# Editing an antibody Fv against a YlxR domain-containing protein

The target is a bacterial YlxR domain-containing protein: MIKNLKIPVRTCIGCQCKKPKKEMIRIIRTPEGKIEIDKTGKKSGRGAYLCGNVECLDIALRKNNLNRSLKQDIPLQTLDELKKAFLKNIGENN

The starting Fv, numbered sequentially along each chain: VH: QVQLVQSGAEVKKPGASVKVSCKASGYTFTNNLINWMRQAPGQGLEWMGWIFPASGYTTYADKFQGRVTFTLDTSISTAYMELSRLRSDDTAVYYCARRDFGQNGFDYWGQGTLVTVSS VL: DVVMTQSPLSLPVTLGQPASISCRSSQSLQVLIGINRLHWYLQKPGQSPQLLIYLASNRFSGVPDRFSGSGSGTDFTLKISRVEAEDVGVYYCMQTVRYPYTFGQGTKLEIK

Predicted complex (target, then binder):
């Protein structure tokens, strides 16, 4: 069956696979320039998408793909904070 | 058909190293991670880490960091796992498995390689 | 590390009867709404593990529909609606949320 194109898909910046965006974690640059996890999918700003797994995060950070997707050189401290937030989002305690 | 074929069983003395091969066929080798696991006799499964053939990037479980090395020969679609400074408790069947990015599980496994470390 | 706890560890079953295996994790495996990175494997005697269920509830290609997975968060279940002789082996759950990836202890299913 051919998939209905009304379901939005995005490319994971880690593995480069295309998936429905609801199956991915969005990382955004807000209009104020802050880099954060967009849990709602509705925050304003430039977005990049990752599969919700540590493998895709590792690959994306090593390839510098996040900087390209968000059009910003991200300081190492901000990257570390983002890693911690990502890991918390994907299954560290409630 | 996806297939992972591993090298044959090995017997080693404590302190030696072992290198296990995992030859992939039936898919584009660079598209998927290769994960390594082991299983001591009569015991459960233990994850050792992965290598990504497209990049050579590796991740090792902390327990094995410093003793295990994953390498590739992409010209023959083969991954290698080398474990050094072997101990008797490294006796196990070692498995390679393909990880599918879409499913996140290990969908195809090698047949296993028994490594026996006799003291 | 995420600890994966299976119960029971030994599961004798009469042919044709249902079987159920529980897997509990020490941390939530839900990474997105409806997406739990929990997988089930069967290791038949003398064989390598084979994937049965991925992402908690999806049957892998070629897996009979008598196998089903369910659960979310920290509690997951594998069910076999009618056990057949070929189902004998050790069942493992595994999480792929964070390193190290970890397996349950295994549940040995055997025909009584």

All structures and outcomes here come from computed predictions, not from measurements.

## Heavy-chain L33H/T59D

What does heavy-chain L33H/T59D do to the starting design, the first reference?

The modelled interaction gets much weaker. In the reference, L33 rests against target E55 and T59 hydrogen-bonds to target R62. An aspartate might seem a natural partner for arginine, but the variant cannot be placed reliably on the target, and neither edit can be blamed alone.

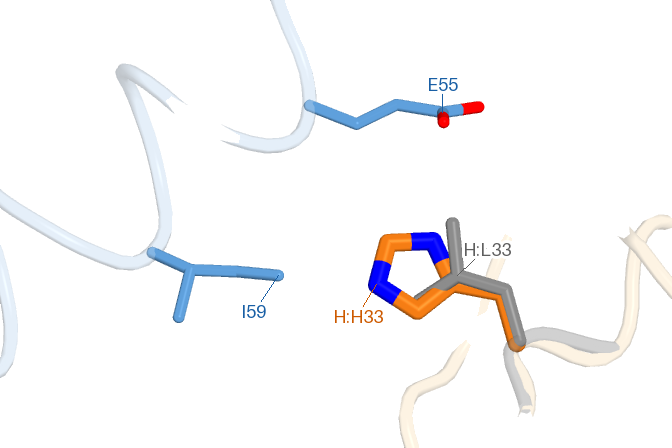
Heavy-chain L33H is overlaid on the reference pose near target E55 and I59, with the old side chain gray, the new one orange and target residues blue. The close-ups each come from a single predicted structure, whose polar contacts are dashed; the description keeps to bonds found in a majority of the models.

## Heavy-chain Y57P and light-chain Y101F

What happens when heavy-chain Y57P and light-chain Y101F replace two tyrosines?

Predicted affinity is about unchanged, so the reference stays. Y57 lies against target R62 and K63, whereas proline only grazes R62. Light-chain F101 still touches target V54 and E55 but lacks tyrosine's hydrogen bond to E55. New contacts, from heavy-chain W50 to target D58 and heavy-chain S55 to target K63, may offset these losses.

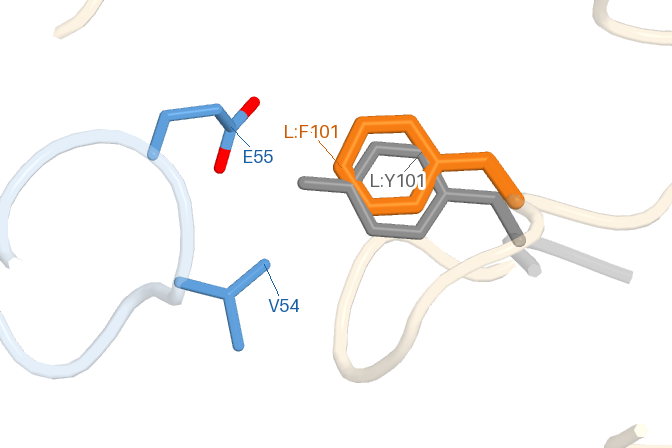
Light-chain Y101F is shown with target V54 and E55.

## Heavy-chain L33H and light-chain Q30I

How does heavy-chain L33H fare alongside light-chain Q30I?

It brings a large predicted loss. Q30 only brushes target I90 in the reference, and the variant's contacts are too uncertain to read. Suspicion falls on L33H, now shared by two rejected variants: histidine may fit poorly where leucine meets target E55.

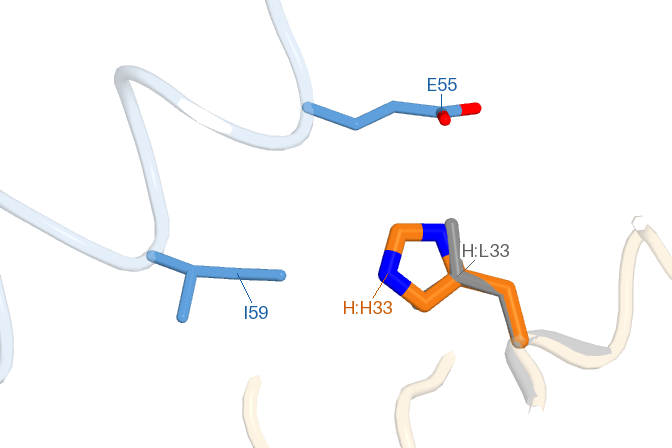
Heavy-chain L33H is laid onto the reference pose beside target E55 and I59.

## Light-chain L32H

What is the effect of light-chain L32H alone?

Predicted affinity falls sharply. L32, in CDR-L1, nestles against target loop residues E23 and M24. The variant yields no dependable pose, but a flat, polar histidine plausibly cannot reproduce leucine's nonpolar packing.

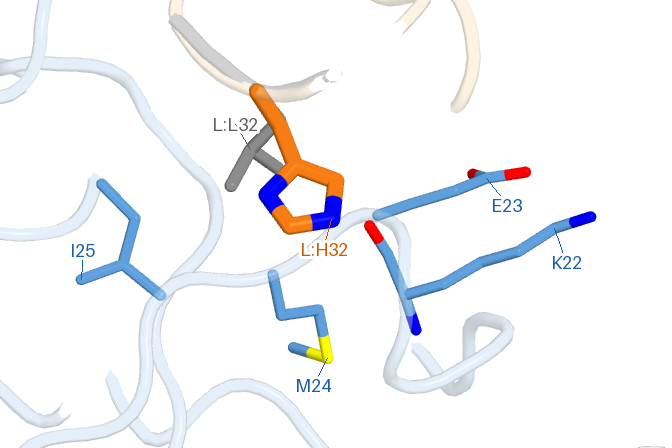
Light-chain L32H is overlaid on the reference pose near target K22, E23, M24 and I25.

## Light-chain T96S/V97E

How does CDR-L3 respond to light-chain T96S/V97E?

The pair is computed to be strongly unfavorable. T96 has no consistent target contact in the reference, while V97 leans on target I90. Placing a charge against that hydrophobic side chain is the likelier cause, although the edits come together and the new arrangement is unresolved.

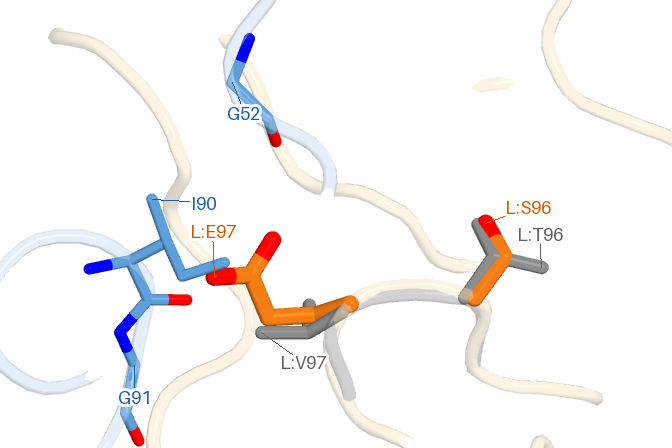
Light-chain T96S/V97E is laid onto the reference pose near target G52, I90 and G91.

## Heavy-chain W50F and light-chain V31Y

What comes of combining heavy-chain W50F with light-chain V31Y?

The modelled interaction becomes far weaker. W50 lies against target E55, and V31 against target G52 and I90. The smaller heavy-chain ring may give up packing, or the tyrosine may crowd its site. Without a trustworthy pose, both remain guesses.

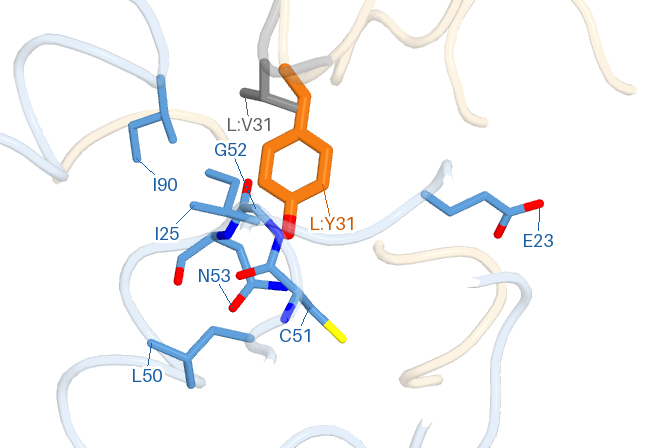
Light-chain V31Y is overlaid on the reference pose among target residues including I25, G52 and I90.

## Heavy-chain F101E

What if heavy-chain F101E puts an acid in CDR-H3?

The result is a predicted loss. F101 covers target C15, C17, C56 and I59, and forms a backbone hydrogen bond to target K19. The glutamate's position is uncertain, but a charged group is probably a poor match for this largely nonpolar, sulfur-rich patch.

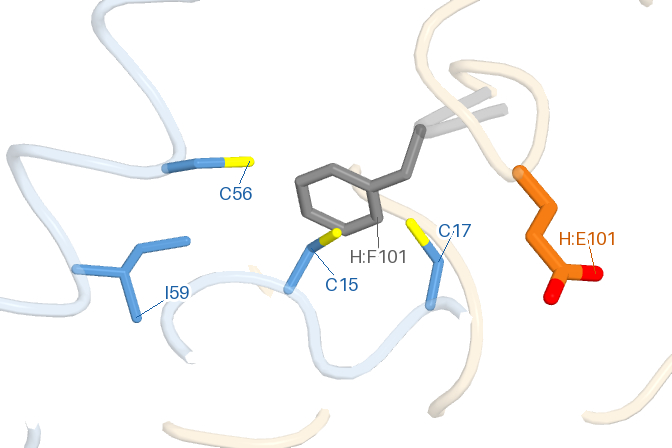
Heavy-chain F101E is shown with target C15, C17, C56 and I59.

## Light-chain Y101F

What does light-chain Y101F do by itself?

Predicted affinity rises sharply, and this variant becomes the reference. The ring stays against target V54 and E55 while losing its hydrogen bond to E55, and heavy-chain W50 gains contact with target D58. Removing the hydroxyl may let the target helix settle better against both rings. The same edit gives no net gain alongside heavy-chain Y57P, which suggests that the proline cancels its benefit.

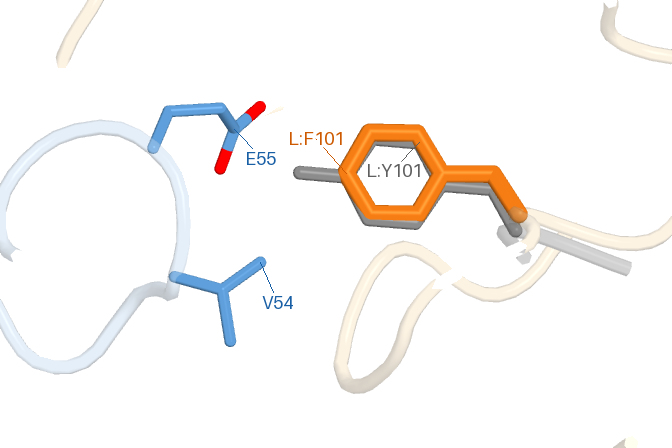
Light-chain Y101F appears beside target V54 and E55.

## Heavy-chain L33R/Y57D

With light-chain Y101F in place, how does heavy-chain L33R/Y57D fare?

It is computed to be highly unfavorable. In the reference, L33 touches target E55, while Y57 rests on target R62 and K63 and hydrogen-bonds to the R62 backbone. Both new charges look complementary to those neighbors, yet no reliable pose emerges. Shape and packing may matter more here than charge matching.

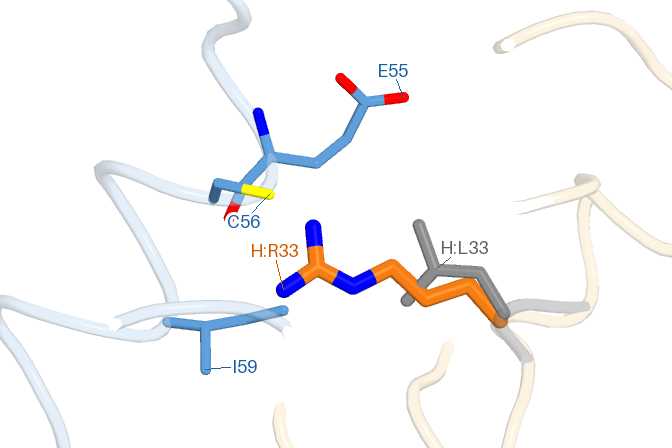
Heavy-chain L33R is laid onto the reference pose near target E55, C56 and I59.

## Heavy-chain S55F and light-chain T96M

What follows from heavy-chain S55F together with light-chain T96M?

The modelled interaction gets stronger, and both edits join the reference. Neither original residue contacts the target consistently. Now F55 lies against target K63, whose long aliphatic stem can suit an aromatic ring, and M96 just reaches target E55. Light-chain R37 also trades its hydrogen bond to the target G52 backbone for a salt bridge with E55. Either edit, or both, could account for the gain.

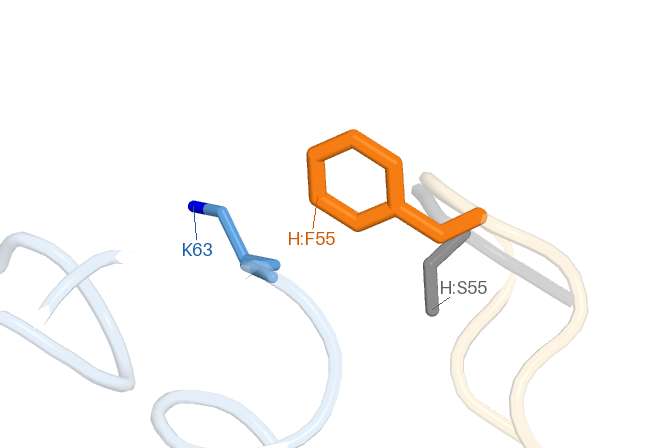
Heavy-chain S55F is shown with target K63.

## Heavy-chain G102Q

What does adding a side chain through heavy-chain G102Q do?

Predicted affinity holds roughly steady, and the edit is not kept. Glycine skims target C17 and K19, whereas glutamine makes fuller contact with C17. That contact may only repay the cost of ordering a flexible side chain.

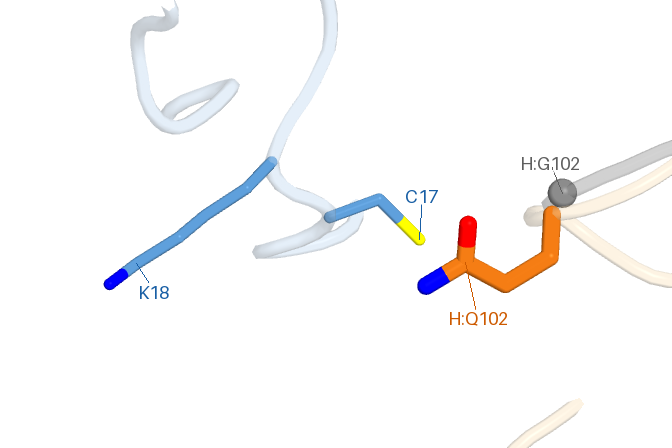
Heavy-chain G102Q appears near target C17 and K18.

## Heavy-chain R99K and light-chain V31S

Where does heavy-chain R99K with light-chain V31S lead?

It leads to a predicted loss. Lysine preserves the salt bridge to target E55, and serine still touches target I90. Nearby, however, light-chain L32 loses target E23 and M24, while light-chain I33 picks up E23. A shift in CDR-L1 may be the cost, though neither edit is tested alone.

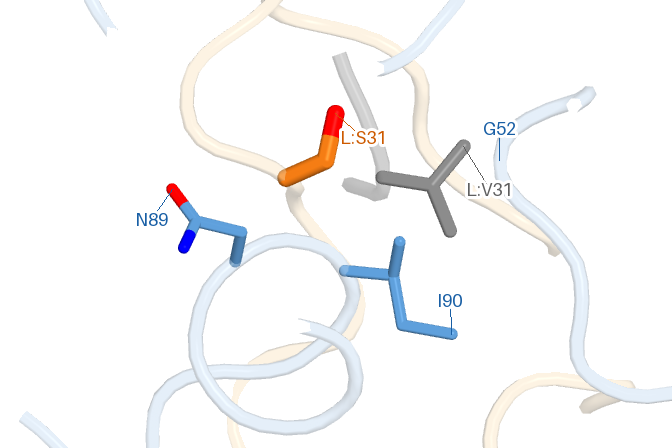
Light-chain V31S is shown with target G52, N89 and I90.

## Light-chain Q30R/R37N

How does relocating a positive charge through light-chain Q30R/R37N turn out?

It is computed to be about neutral, so the reference stands. Where Q30 grazes target I90, R30 forms a backbone-to-backbone hydrogen bond with target G91, which light-chain S28 now touches too. N37 gives up arginine's salt bridge to target E55 but hydrogen-bonds to target N53 and the G52 backbone. These exchanges appear to balance.

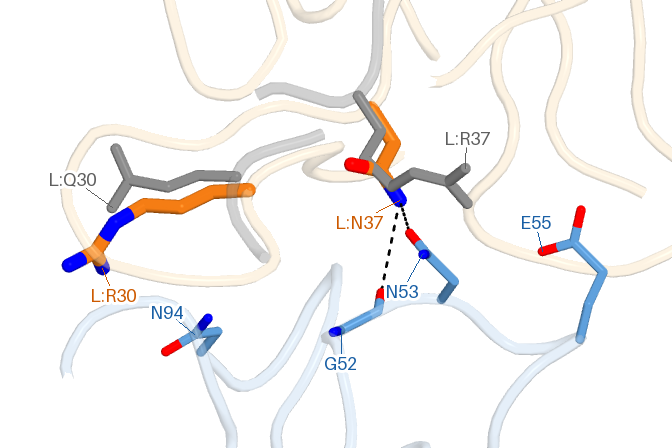
Light-chain Q30R/R37N is shown with target G52, N53, E55 and N94.

## Light-chain V31W

What happens when light-chain V31W introduces a much larger side chain?

Predicted affinity falls. Tryptophan reaches target I25 and G52 as well as valine's partner I90, and heavy-chain T59 gains a hydrogen bond to target D58. But light-chain R37 leaves target N53 and its E55 salt bridge for G52, and light-chain Y99 loses its packing against target D58. The added bulk seems to cost its neighbors more than it contributes.

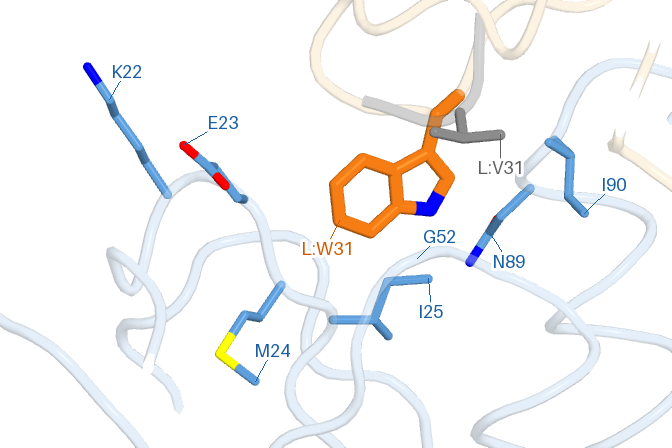
Light-chain V31W appears among target residues including I25, G52 and I90.

## Heavy-chain A54R

What is the effect of heavy-chain A54R in CDR-H2?

The modelled interaction stays about the same, and alanine is retained. A54 has no lasting target contact, and arginine only brushes target Q16, probably too lightly to matter.

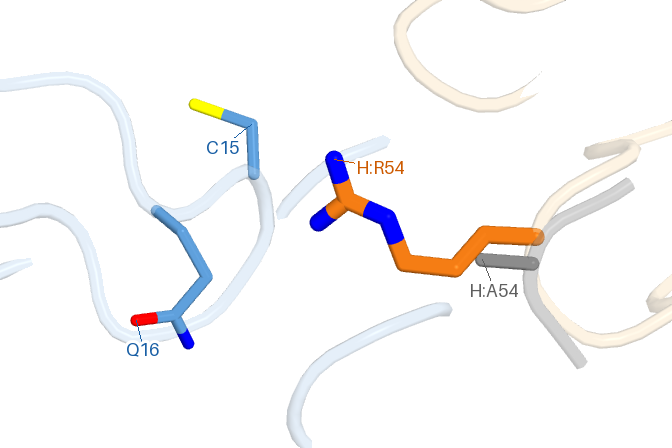
Heavy-chain A54R is shown near target C15 and Q16.

## Heavy-chain F52Y

What does the extra hydroxyl of heavy-chain F52Y do?

There is essentially no predicted change, so the reference is kept. Either ring rests on target I59, and the hydroxyl finds no new partner, suggesting that the ring supplies the useful contact.

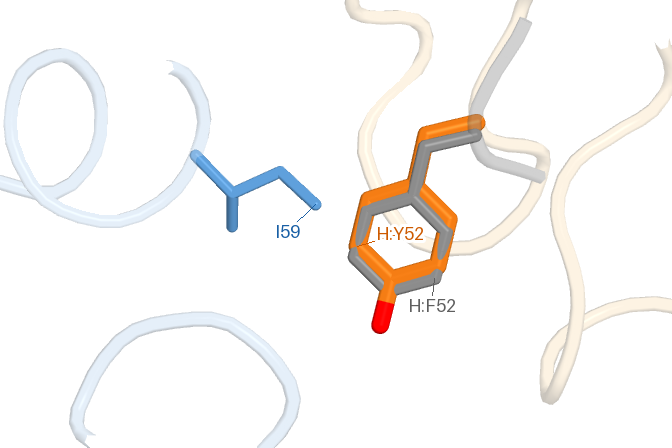
Heavy-chain F52Y appears beside target I59.

## Heavy-chain S55F with light-chain T96M/Y101F

Which design comes out best overall?

It carries heavy-chain S55F and light-chain T96M/Y101F. The predicted gain over the start is large, and the interface is modelled with moderate confidence.

Its sequence: VH: QVQLVQSGAEVKKPGASVKVSCKASGYTFTNNLINWMRQAPGQGLEWMGWIFPAFGYTTYADKFQGRVTFTLDTSISTAYMELSRLRSDDTAVYYCARRDFGQNGFDYWGQGTLVTVSS VL: DVVMTQSPLSLPVTLGQPASISCRSSQSLQVLIGINRLHWYLQKPGQSPQLLIYLASNRFSGVPDRFSGSGSGTDFTLKISRVEAEDVGVYYCMQMVRYPFTFGQGTKLEIK

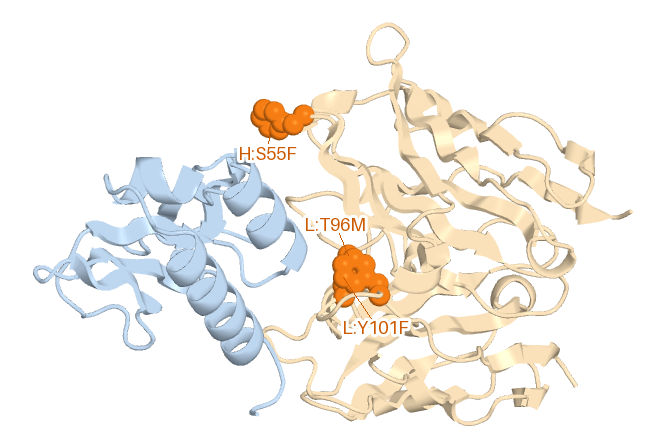
The whole final complex shows the target in pale blue, the binder in pale orange and the side chains that differ from the start as orange spheres.

## What does this target want from a binder?

The predictions favor aromatic and nonpolar packing along the target helix that runs from V54 to K63. Heavy-chain L33, W50 and F52 and light-chain F101 cover target V54, E55, D58 and I59, while heavy-chain F55 and Y57 lie against the R62 and K63 end. The clearest single preference is for phenylalanine over tyrosine at light-chain 101, even at the price of a hydrogen bond.

Polar contacts surround that packing. Heavy-chain R99 and light-chain R37 form salt bridges with target E55, although the latter appears exchangeable for other contacts. Heavy-chain T59 hydrogen-bonds to target R62, and light-chain Y99 to target D58.

Beyond that helix, the models favor phenylalanine at heavy-chain 101 for the target's cysteine patch, leucine at light-chain 32 for target E23 and M24, and a compact valine at light-chain 31 for target I90.

They argue against putting polar or charged side chains at the nonpolar packing positions, even beside an opposite charge, and against proline at heavy-chain 57 or extra bulk at light-chain 31.